The target is a DNA-binding helix-turn-helix protein, or possibly one domain of it.

Target sequence: MTLREWMAREGLSNQDMGQRLGRAANSVSRWRNGTRLPRPSDLVAIARVTGGEVTANDFFHAPRSGSIQPAQVA

Starting antibody Fv, numbered sequentially along each chain: VH: QVQLVQSGAEVKKPGSSVKVSCKASGDSISNLAISWVRQAPGQGLEWMGGIIPRNGRTNYAPKFQDTVTITADKSTNTVYMEMRSLRSEDTAVYYCASDWLLRPPEVSEQPWGQGTLVTVSS VL: QSALTQPASVSGSPGQSITISCTGTSSDVGGYQLISWYQQHPGKAPKLMIFDDSKRPSGVSNRFSGSKSGNTASLTISGLQVEDEADYYCSSYNLITEKTVFGGGTKLTVL

This is the structural model for those sequences.
């Protein structure tokens, strides 16, 4: 499941998730919205906090619903 | 402390199937990632595939993708590996292991099952 | 085709330090791979010695250390002891493909 879906299910804000991950809320926002890919250490942290429900594959499988990641436009 | 206990040794004929069980205790398999690794006599370790039981996601090494199925039963806290179309070269010890990715080992040792010998002979 | 290359054997004397190398291809050894090291005594299941490239599990002696540089990971055993005689395997977990690959293993002999 995506990070966005996971956070919505758990009722977590970007700040709440940032505190769990030891990361900035802005970084969580960028990962959740797909505007930046997590670094390897961030992917490990996300997998551990989410119990494996969110892994690297959930960031590299771009949505087919017409969402366009900013990196694809450059 | 997580422990993994595997089913007993099996003797199989070529062309048959085997299903090895891996029962977890000390934690729910929903909190684990489980890998299957085999070791033929006198040989090294070979990763076959794994499962995240919380969501049922599986992944396989390409060599095993068509012959191996990994499943989980949350009600019995057990993971299974089934291998079909057995050949004599599939004679090996088969291990299940808890993956350190989801459960960092600084809290506890990442456990391996005791291994299950599968012998494939006519 | 990803493969991890280890020396087939290494040896050392009690009290010495030894290093076991584990070399992957550049396509398999980037920032998205996590290296682990396993010790296996004859007839026993493997034991995790190093994870996340350089971290030790609880209960593993600080004589064991791991590092990664470029395409090569290394396991170093200091203060070598007779009970360290075993087979040692590296593994690489690819964070993107979610697949694991093992090295061929290294037999450590303590003379």
């Amino acid at each position: 499941m995506t990070l966005r879906e996971w956070m919505a299910r758990e009722g977590l804000s970007n700040q709440d998730m940032g505190q769990r991950l030891g990361r900035a809320a802005n970084s969580v926002s960028r990962w959740r919205n797909g505007t930046r890919l997590p670094r390897p250490s961030d992917l490990v942290a996300i997998a551990r906090v989410t119990g494996g429900e969110v892994t690297a594959n959930d960031f590299f499988h771009a949505p087919r619903s017409g969402s366009i990641q900013p990196a694809q436009v450059a | 402390q997580v422990q993994l206990v595997q089913s007993g040794a099996e003797v199989k004929k070529p062309g048959s199937s085997v299903k090895v069980s891996c029962k977890a205790s000390g934690d729910s398999i929903s909190n684990l990632a489980i890998s299957w690794v085999r070791q033929a006599p006198g040989q090294g370790l070979e990763w076959m595939g794994g499962i995240i039981p919380r969501n049922g996601r599986t992944n396989y090494a390409p060599k095993f993708q068509d012959t191996v199925t990994i499943t989980a039963d949350k009600s019995t806290n057990t993971v299974y590996m089934e291998m079909r179309s057995l050949r004599s070269e599939d004679t090996a010890v088969y291990y299940c292991a808890s993956d350190w990715l989801l459960r960092p080992p600084e809290v506890s040792e990442q456990p391996w099952g005791q291994g299950t010998l599968v012998t494939v002979s006519s | 085709q990803s493969a991890l290359t280890q020396p087939a054997s290494v040896s050392g004397s009690p009290g010495q330090s030894i290093t076991i190398s584990c070399t992957g291809t550049s396509s398999d050894v980037g920032g998205y791979q996590l290296i682990s090291w396993y010790q296996q005594h004859p007839g026993k299941a493997p034991k995790l010695m190093i994870f996340d490239d350089s971290k030790r599990p609880s209960g593993v002696s600080n004589r064991f250390s791991g590092s990664k540089s470029g395409n090569t990971a290394s396991l170093t055993i200091s203060g070598l002891q007779v009970e360290d005689e075993a087979d040692y395997y590296c593994s690489s977990y690819n964070l993107i493909t979610e697949k694991t690959v093992f090295g061929g293993g290294t037999k450590l002999t303590v003379l």

All structures and binding changes here reflect a model's predictions for each variant rather than measurements.

## Step 1: Two heavy-chain loops

H:R54H + H:P104G replaced an arginine that packed against G51 and formed a salt bridge with E53, and a proline that lay against R48. (H: and L: mark the antibody's heavy and light chains; unprefixed residues are the target's.) The mutant was predicted to bind much less avidly than the starting design, which remained the working design. No reliable pose emerged. Losing the charge or loosening CDR-H3 may have been responsible.

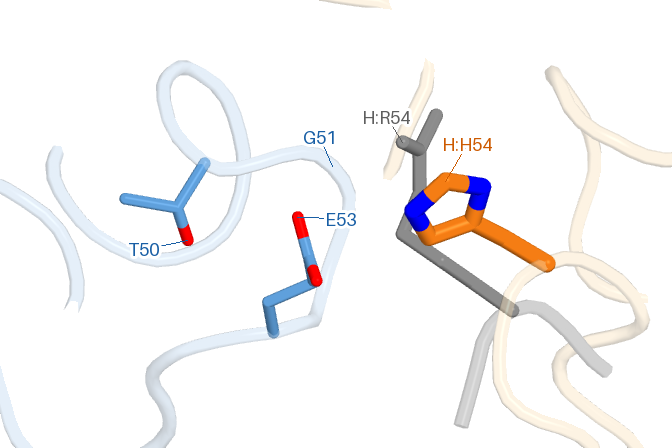
H:R54H near T50, G51 and E53, with the old side chain gray, the new one orange and target residues blue. Here and below, any dashes link polar atoms that lie close in one sampled model; a bond that most other predictions lack is treated as absent in the text.

## Step 2: A tyrosine and an aspartate

L:Y32R + L:D52L changed a tyrosine resting on P40, L43 and F60, and an aspartate paired with R48. The predicted effect was far weaker binding, so both were dropped. The complex could not be modelled confidently. Plausibly, the chemistry was backwards: a charge offered to a hydrophobic patch, and a hydrocarbon to a charge.

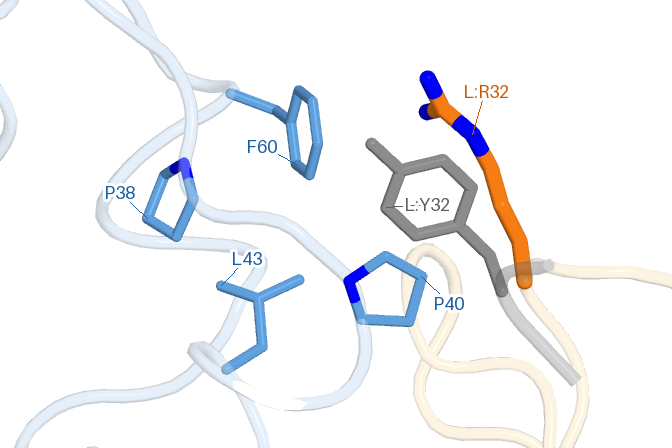
L:Y32R, laid onto the earlier pose, near P40, L43 and F60.

## Step 3: Two light-chain rings

L:Y32H + L:F51A altered the same tyrosine and a framework phenylalanine that grazed R48. Adding them was expected to weaken binding, and neither was kept. The histidine retained only F60, the alanine made no lasting contact, and H:L101 left V44. A smaller, more polar ring probably covered the hydrophobic patch less well.

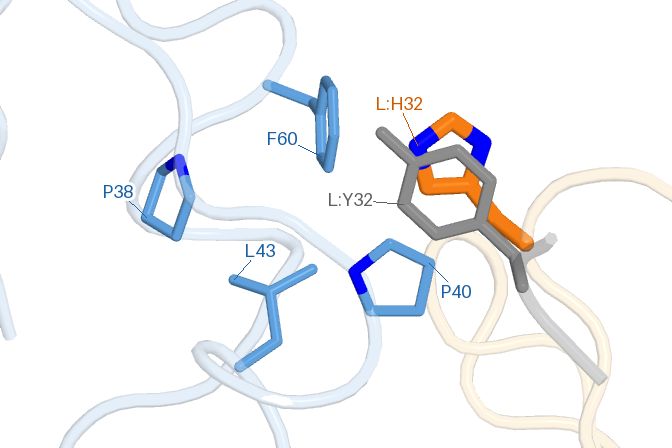
L:Y32H near P40, L43 and F60.

## Step 4: CDR-L1 and CDR-L3

L:Y32R + L:E98D combined the arginine substitution from step 2 with shortening a glutamate that hydrogen-bonded to T55 and N57. This mutant was predicted to bind far less avidly than the working design and was discarded. Its pose was uncertain. Arginine again seemed ill suited to the patch, although aspartate's shorter reach could also have mattered.

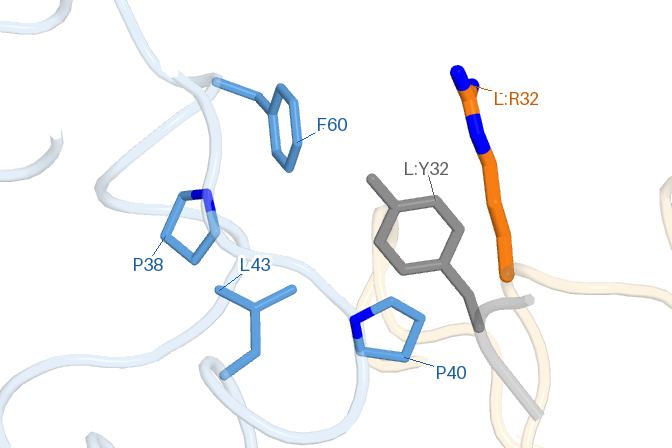
L:Y32R near P38, P40, L43 and F60.

## Step 5: Three aromatics and a serine

H:R54W + L:G31S + L:L95F + L:E98W changed the E53 salt-bridge partner, a glycine brushing P40, a leucine against P40 and V44, and the glutamate bonded to T55 and N57. The computed effect was much weaker binding, and the set was rejected. Without a dependable pose, crowding and lost polar contacts remained only possible explanations.

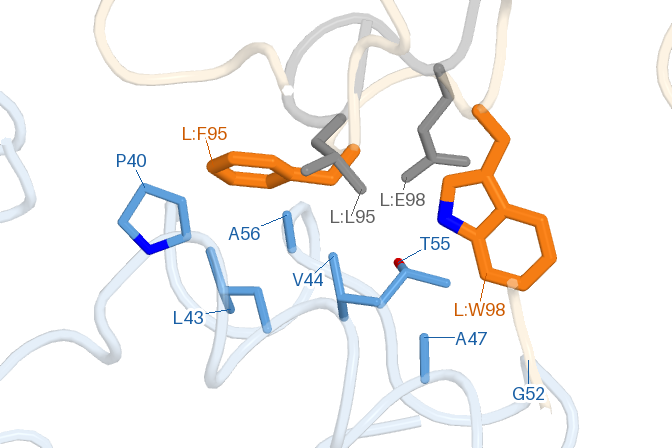
L:L95F + L:E98W near P40, V44, T55 and A56.

## Step 6: Around R48

H:L102F + L:F51L + L:D52N + L:L95D replaced a leucine against A47, G51 and G52, the phenylalanine grazing R48, the aspartate paired with R48, and the leucine on P40 and V44. Adding these was expected to weaken binding greatly, so none was retained. The model found no convincing pose. Neutralizing R48's partner and placing a charge on hydrophobic residues were both plausible costs.

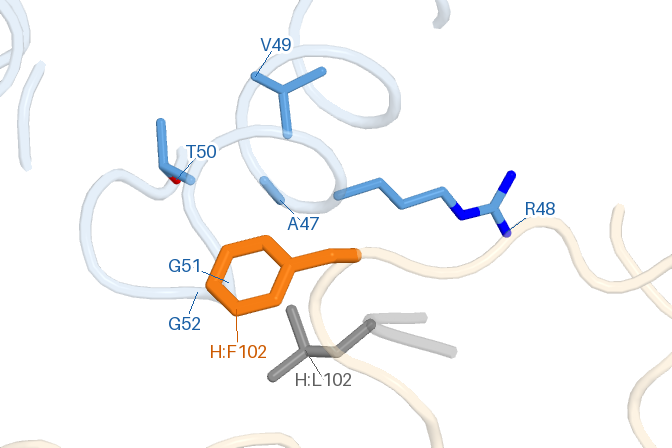
H:L102F, laid onto the earlier pose, near A47, G51 and G52.

## Step 7: Near T55 and F60

H:R57K + L:I96Y changed an arginine hydrogen-bonded to T55 and an isoleucine against F60. The mutant was predicted to bind less avidly than the working design and was set aside. The tyrosine kept F60 and added a backbone hydrogen bond to N57, but the lysine only skimmed T55. H:P105 gained R48, while H:L101 lost V44. Losing arginine's hydrogen bond may have outweighed the gains.

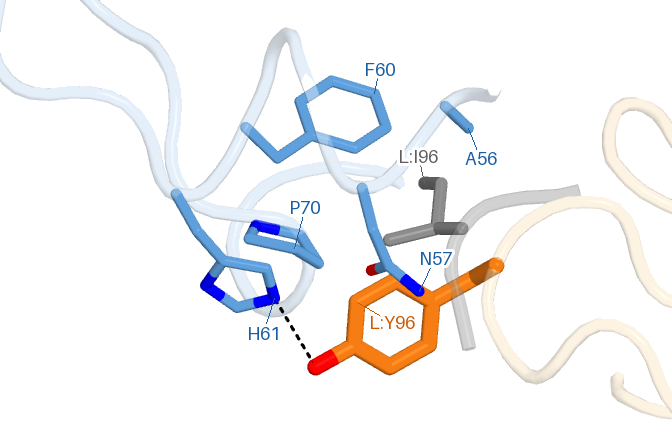
L:I96Y near A56, N57 and F60.

## Step 8: CDR-L1 and H:R54

H:R54K + L:G31R + L:Y32V + L:L34K altered the E53 partner, the tyrosine on the hydrophobic patch, and two residues lightly touching P40 and V44, respectively. The modelled effect was far weaker binding, and the working design stood. No trustworthy pose resulted. Two new positive charges and a missing ring probably suited this nonpolar surface poorly.

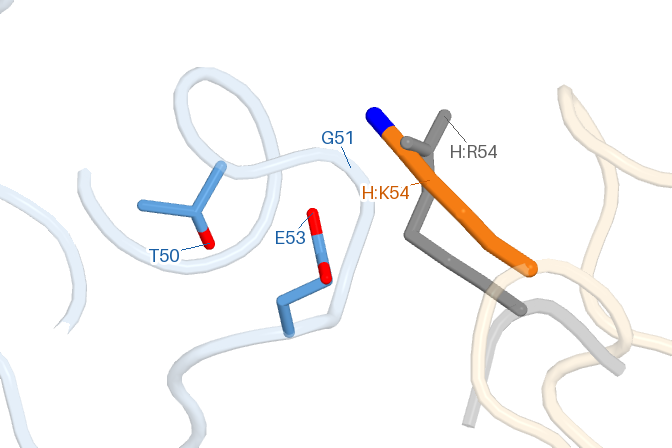
H:R54K near T50, G51 and E53.

## Step 9: Both CDR3 loops

H:Q110N + L:I96F replaced a glutamine without steady target contact and the isoleucine against F60. Adding them was expected to tighten binding, and this became the working design. The pose shifted, with the phenylalanine packing against both A56 and F60 and making a backbone hydrogen bond to N57. H:L101 lost V44, and H:N110 stayed clear of the target. Broader hydrophobic packing was the likelier cause, though it was not tested alone.

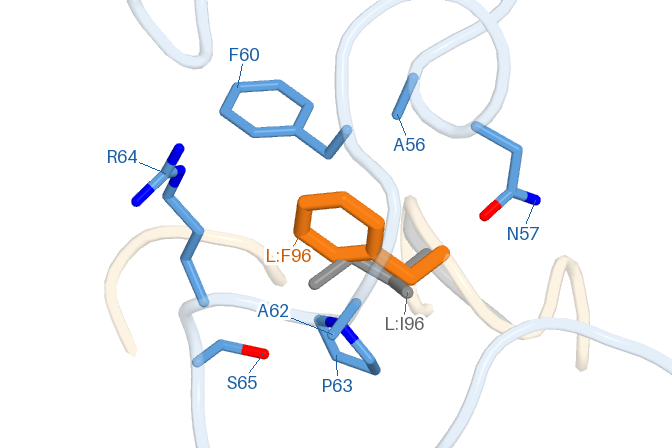
L:I96F near A56, N57 and F60, with the old binder laid onto the new pose.

## Step 10: Two arginines and two light-chain sites

H:R54H + H:R57Q + L:F51W + L:K99H changed the E53 partner, an arginine now bonded to G52's backbone, the ring grazing R48, and a noncontacting lysine. The mutant was predicted to bind much less avidly and was dropped. In a shifted pose, H:H54 hydrogen-bonded to E53, but H:Q57 merely brushed G52. H:L101 regained V44 as L:L95 lost it. The L:D52 salt bridge to R48 also broke, perhaps outweighing the relief of moving L:K55's like charge away from R48.

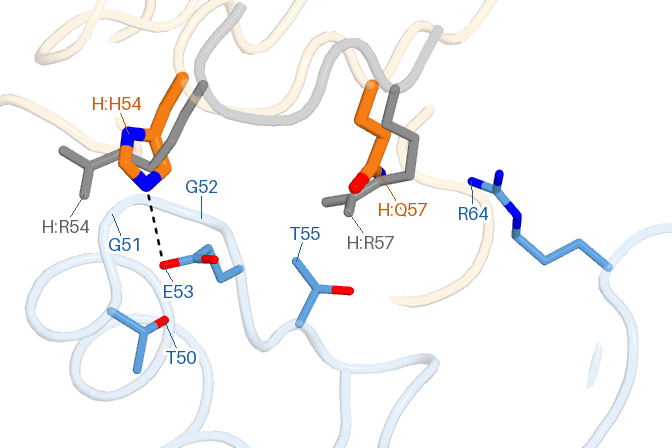
H:R54H + H:R57Q near G51, G52, E53 and T55.

## Step 11: Within CDR-L3

L:F96I + L:E98R reverted the phenylalanine contacting A56, N57 and F60, and replaced a glutamate now only skimming T55 and N57. The predicted effect was much weaker binding, so neither was kept. The pose moved, the isoleucine held only F60, and the arginine lay against T55. This supported a role for the ring, although the charge reversal may have contributed.

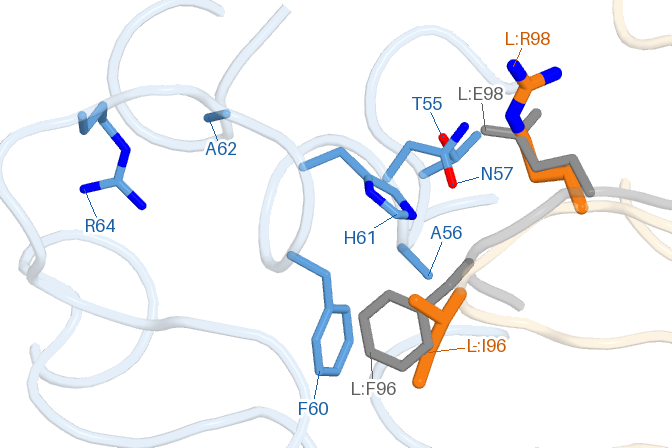
L:F96I + L:E98R near T55, A56, N57 and F60.

## Step 12: Facing the G51–G52 loop

H:I52V + H:R57Y + H:L102I + H:R103W changed two residues contacting G52, a leucine against G51, and an arginine brushing R48. Adding these was expected to weaken binding substantially, and they were discarded. In the altered pose the tryptophan packed against R48 and V49, but the other three made faint contacts or none. Releasing the glycine loop probably cost more than the tryptophan supplied.

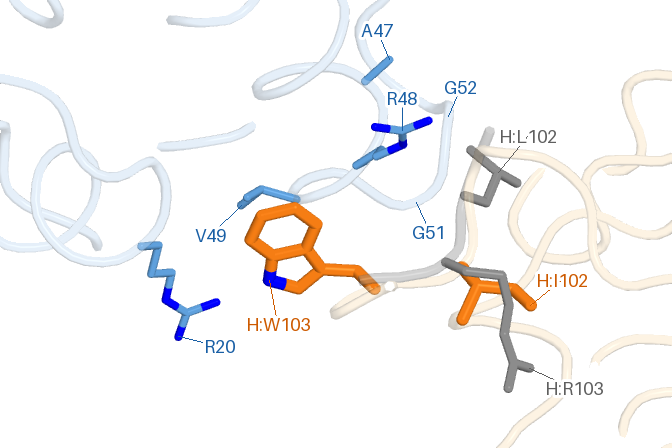
H:L102I + H:R103W near R48, V49, G51 and G52.

## Step 13: Two asparagines

H:I52N + L:G31N replaced an isoleucine against G52 and the glycine brushing P40. The mutant was predicted to bind more avidly, and it became the working design. The pose shifted and H:N52 hydrogen-bonded to G51's backbone, while L:N31 still only brushed P40. Glycine leaves its backbone accessible, so a small polar partner plausibly helped, though neither mutation was isolated.

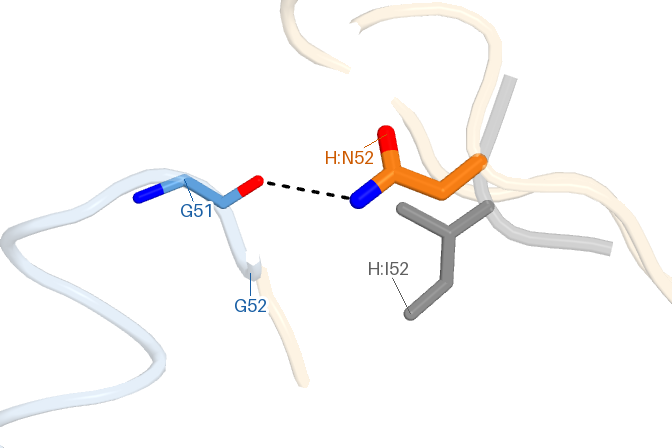
H:I52N near G51 and G52.

## Step 14: The interface rim

H:N55S + H:E109R + L:Q33Y + L:E98Q changed an asparagine skimming G52 and E53, two noncontacting residues, and the glutamate, again hydrogen-bonded to N57. The computed effect was far weaker binding, and the set was rejected. L:Q98 packed against T55 instead, and the others made no steady contact. These modest contact changes did not explain so large a drop.

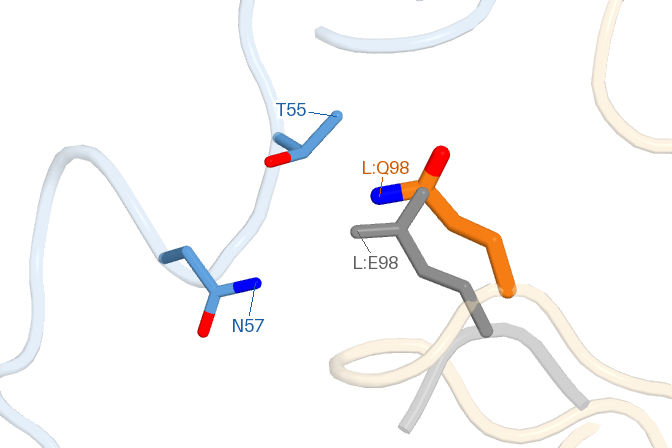
L:E98Q near T55 and N57.

## Step 15: A lysine and a glycine

H:R54K + H:L101G replaced the arginine, now packing against G51 and E53 without a salt bridge, and a leucine with a backbone hydrogen bond to R48. Adding them was expected to leave binding about the same, so the working design was unchanged. The lysine preserved both contacts, while the glycine only grazed R48. Another long, positive side chain apparently sufficed at H:54.

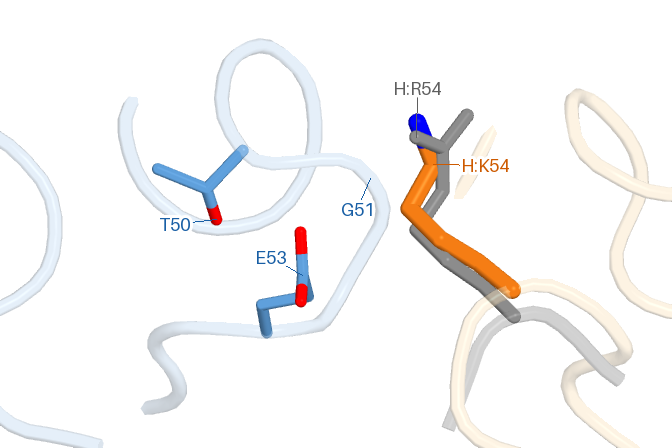
H:R54K near T50, G51 and E53.

## Step 16: Across the heavy-chain loops

H:S28T + H:N55T + H:L102S + H:R103F changed a noncontacting serine, the asparagine skimming G52 and E53, the leucine against G51, and an arginine now without steady contact. The mutant was predicted to bind more avidly and became the working design. H:T55 packed against E53, while H:T28 and H:S102 made no lasting contact. H:F103 took over H:L101's backbone hydrogen bond to R48, H:W100 gained V44 and A47, and H:L101 gained A47. L:E98 lost its bond to N57. A rearranged CDR-H3 probably covered the helix better, but no single mutation could be credited.

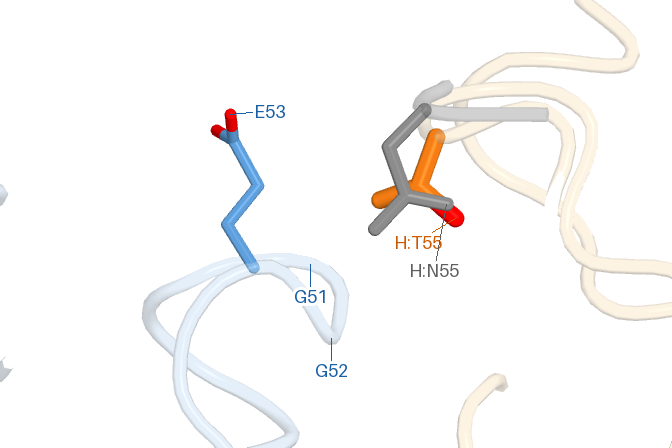
H:N55T near G51, G52 and E53.

## Step 17: An aromatic on each chain

H:W100E + L:Y32N replaced the tryptophan on V44 and A47, which also made a backbone hydrogen bond to R48, and the tyrosine on P40 and L43. The modelled effect was much weaker binding, and both were dropped. The glutamate kept only the backbone bond, and the asparagine lost contact. H:L101 left A47, R48 and G52, although L:L95 gained P40. Polar side chains presumably could not replace the rings' hydrophobic coverage.

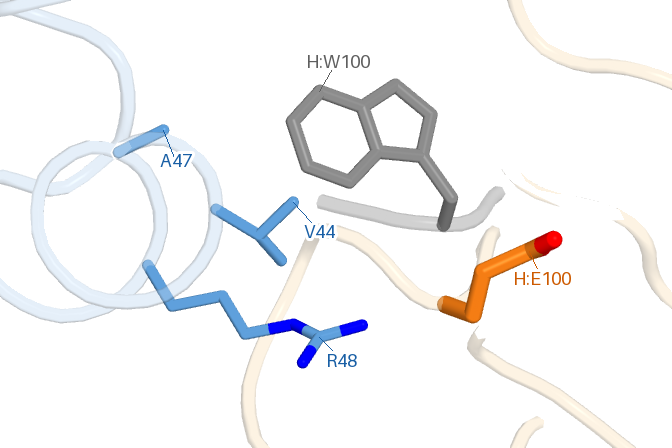
H:W100E near V44, A47 and R48.

## What the predictions favor

The best design came from step 16 and carried H:S28T + H:I52N + H:N55T + H:L102S + H:R103F + H:Q110N + L:G31N + L:I96F. It was predicted to bind far better than the start, with a confidently modelled interface.

Its sequence: VH: QVQLVQSGAEVKKPGSSVKVSCKASGDTISNLAISWVRQAPGQGLEWMGGINPRTGRTNYAPKFQDTVTITADKSTNTVYMEMRSLRSEDTAVYYCASDWLSFPPEVSENPWGQGTLVTVSS VL: QSALTQPASVSGSPGQSITISCTGTSSDVGNYQLISWYQQHPGKAPKLMIFDDSKRPSGVSNRFSGSKSGNTASLTISGLQVEDEADYYCSSYNLFTEKTVFGGGTKLTVL

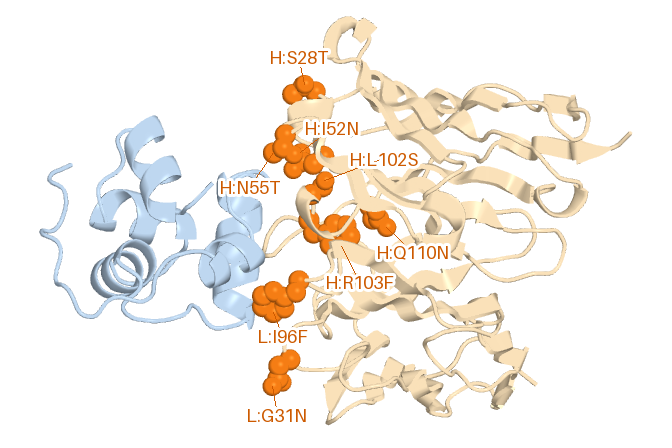
The final complex, with the target pale blue, the binder pale orange and side chains that differ from the start as orange spheres.

The predictions favor aromatic and aliphatic coverage of the target's helices: L:Y32 on P40 and L43, H:W100 on V44 and A47, L:L34 and L:L95 on V44, and L:F96 on A56 and F60. They favor an acidic partner for R48 at L:D52, supported by backbone hydrogen bonds from H:W100 and H:F103 and packing from H:L101. At the G51–E53 loop, they favor a small hydrogen-bonding residue at H:52, a long positive one at H:54, and threonine at H:55.

They disfavor charges on the hydrophobic surface and smaller or more polar replacements for the L:Y32 and H:W100 rings. Every variant changing L:D52, L:E98 or H:R57 was also predicted to bind worse. Because mutations always came in combinations, these preferences remain inferences for any single position.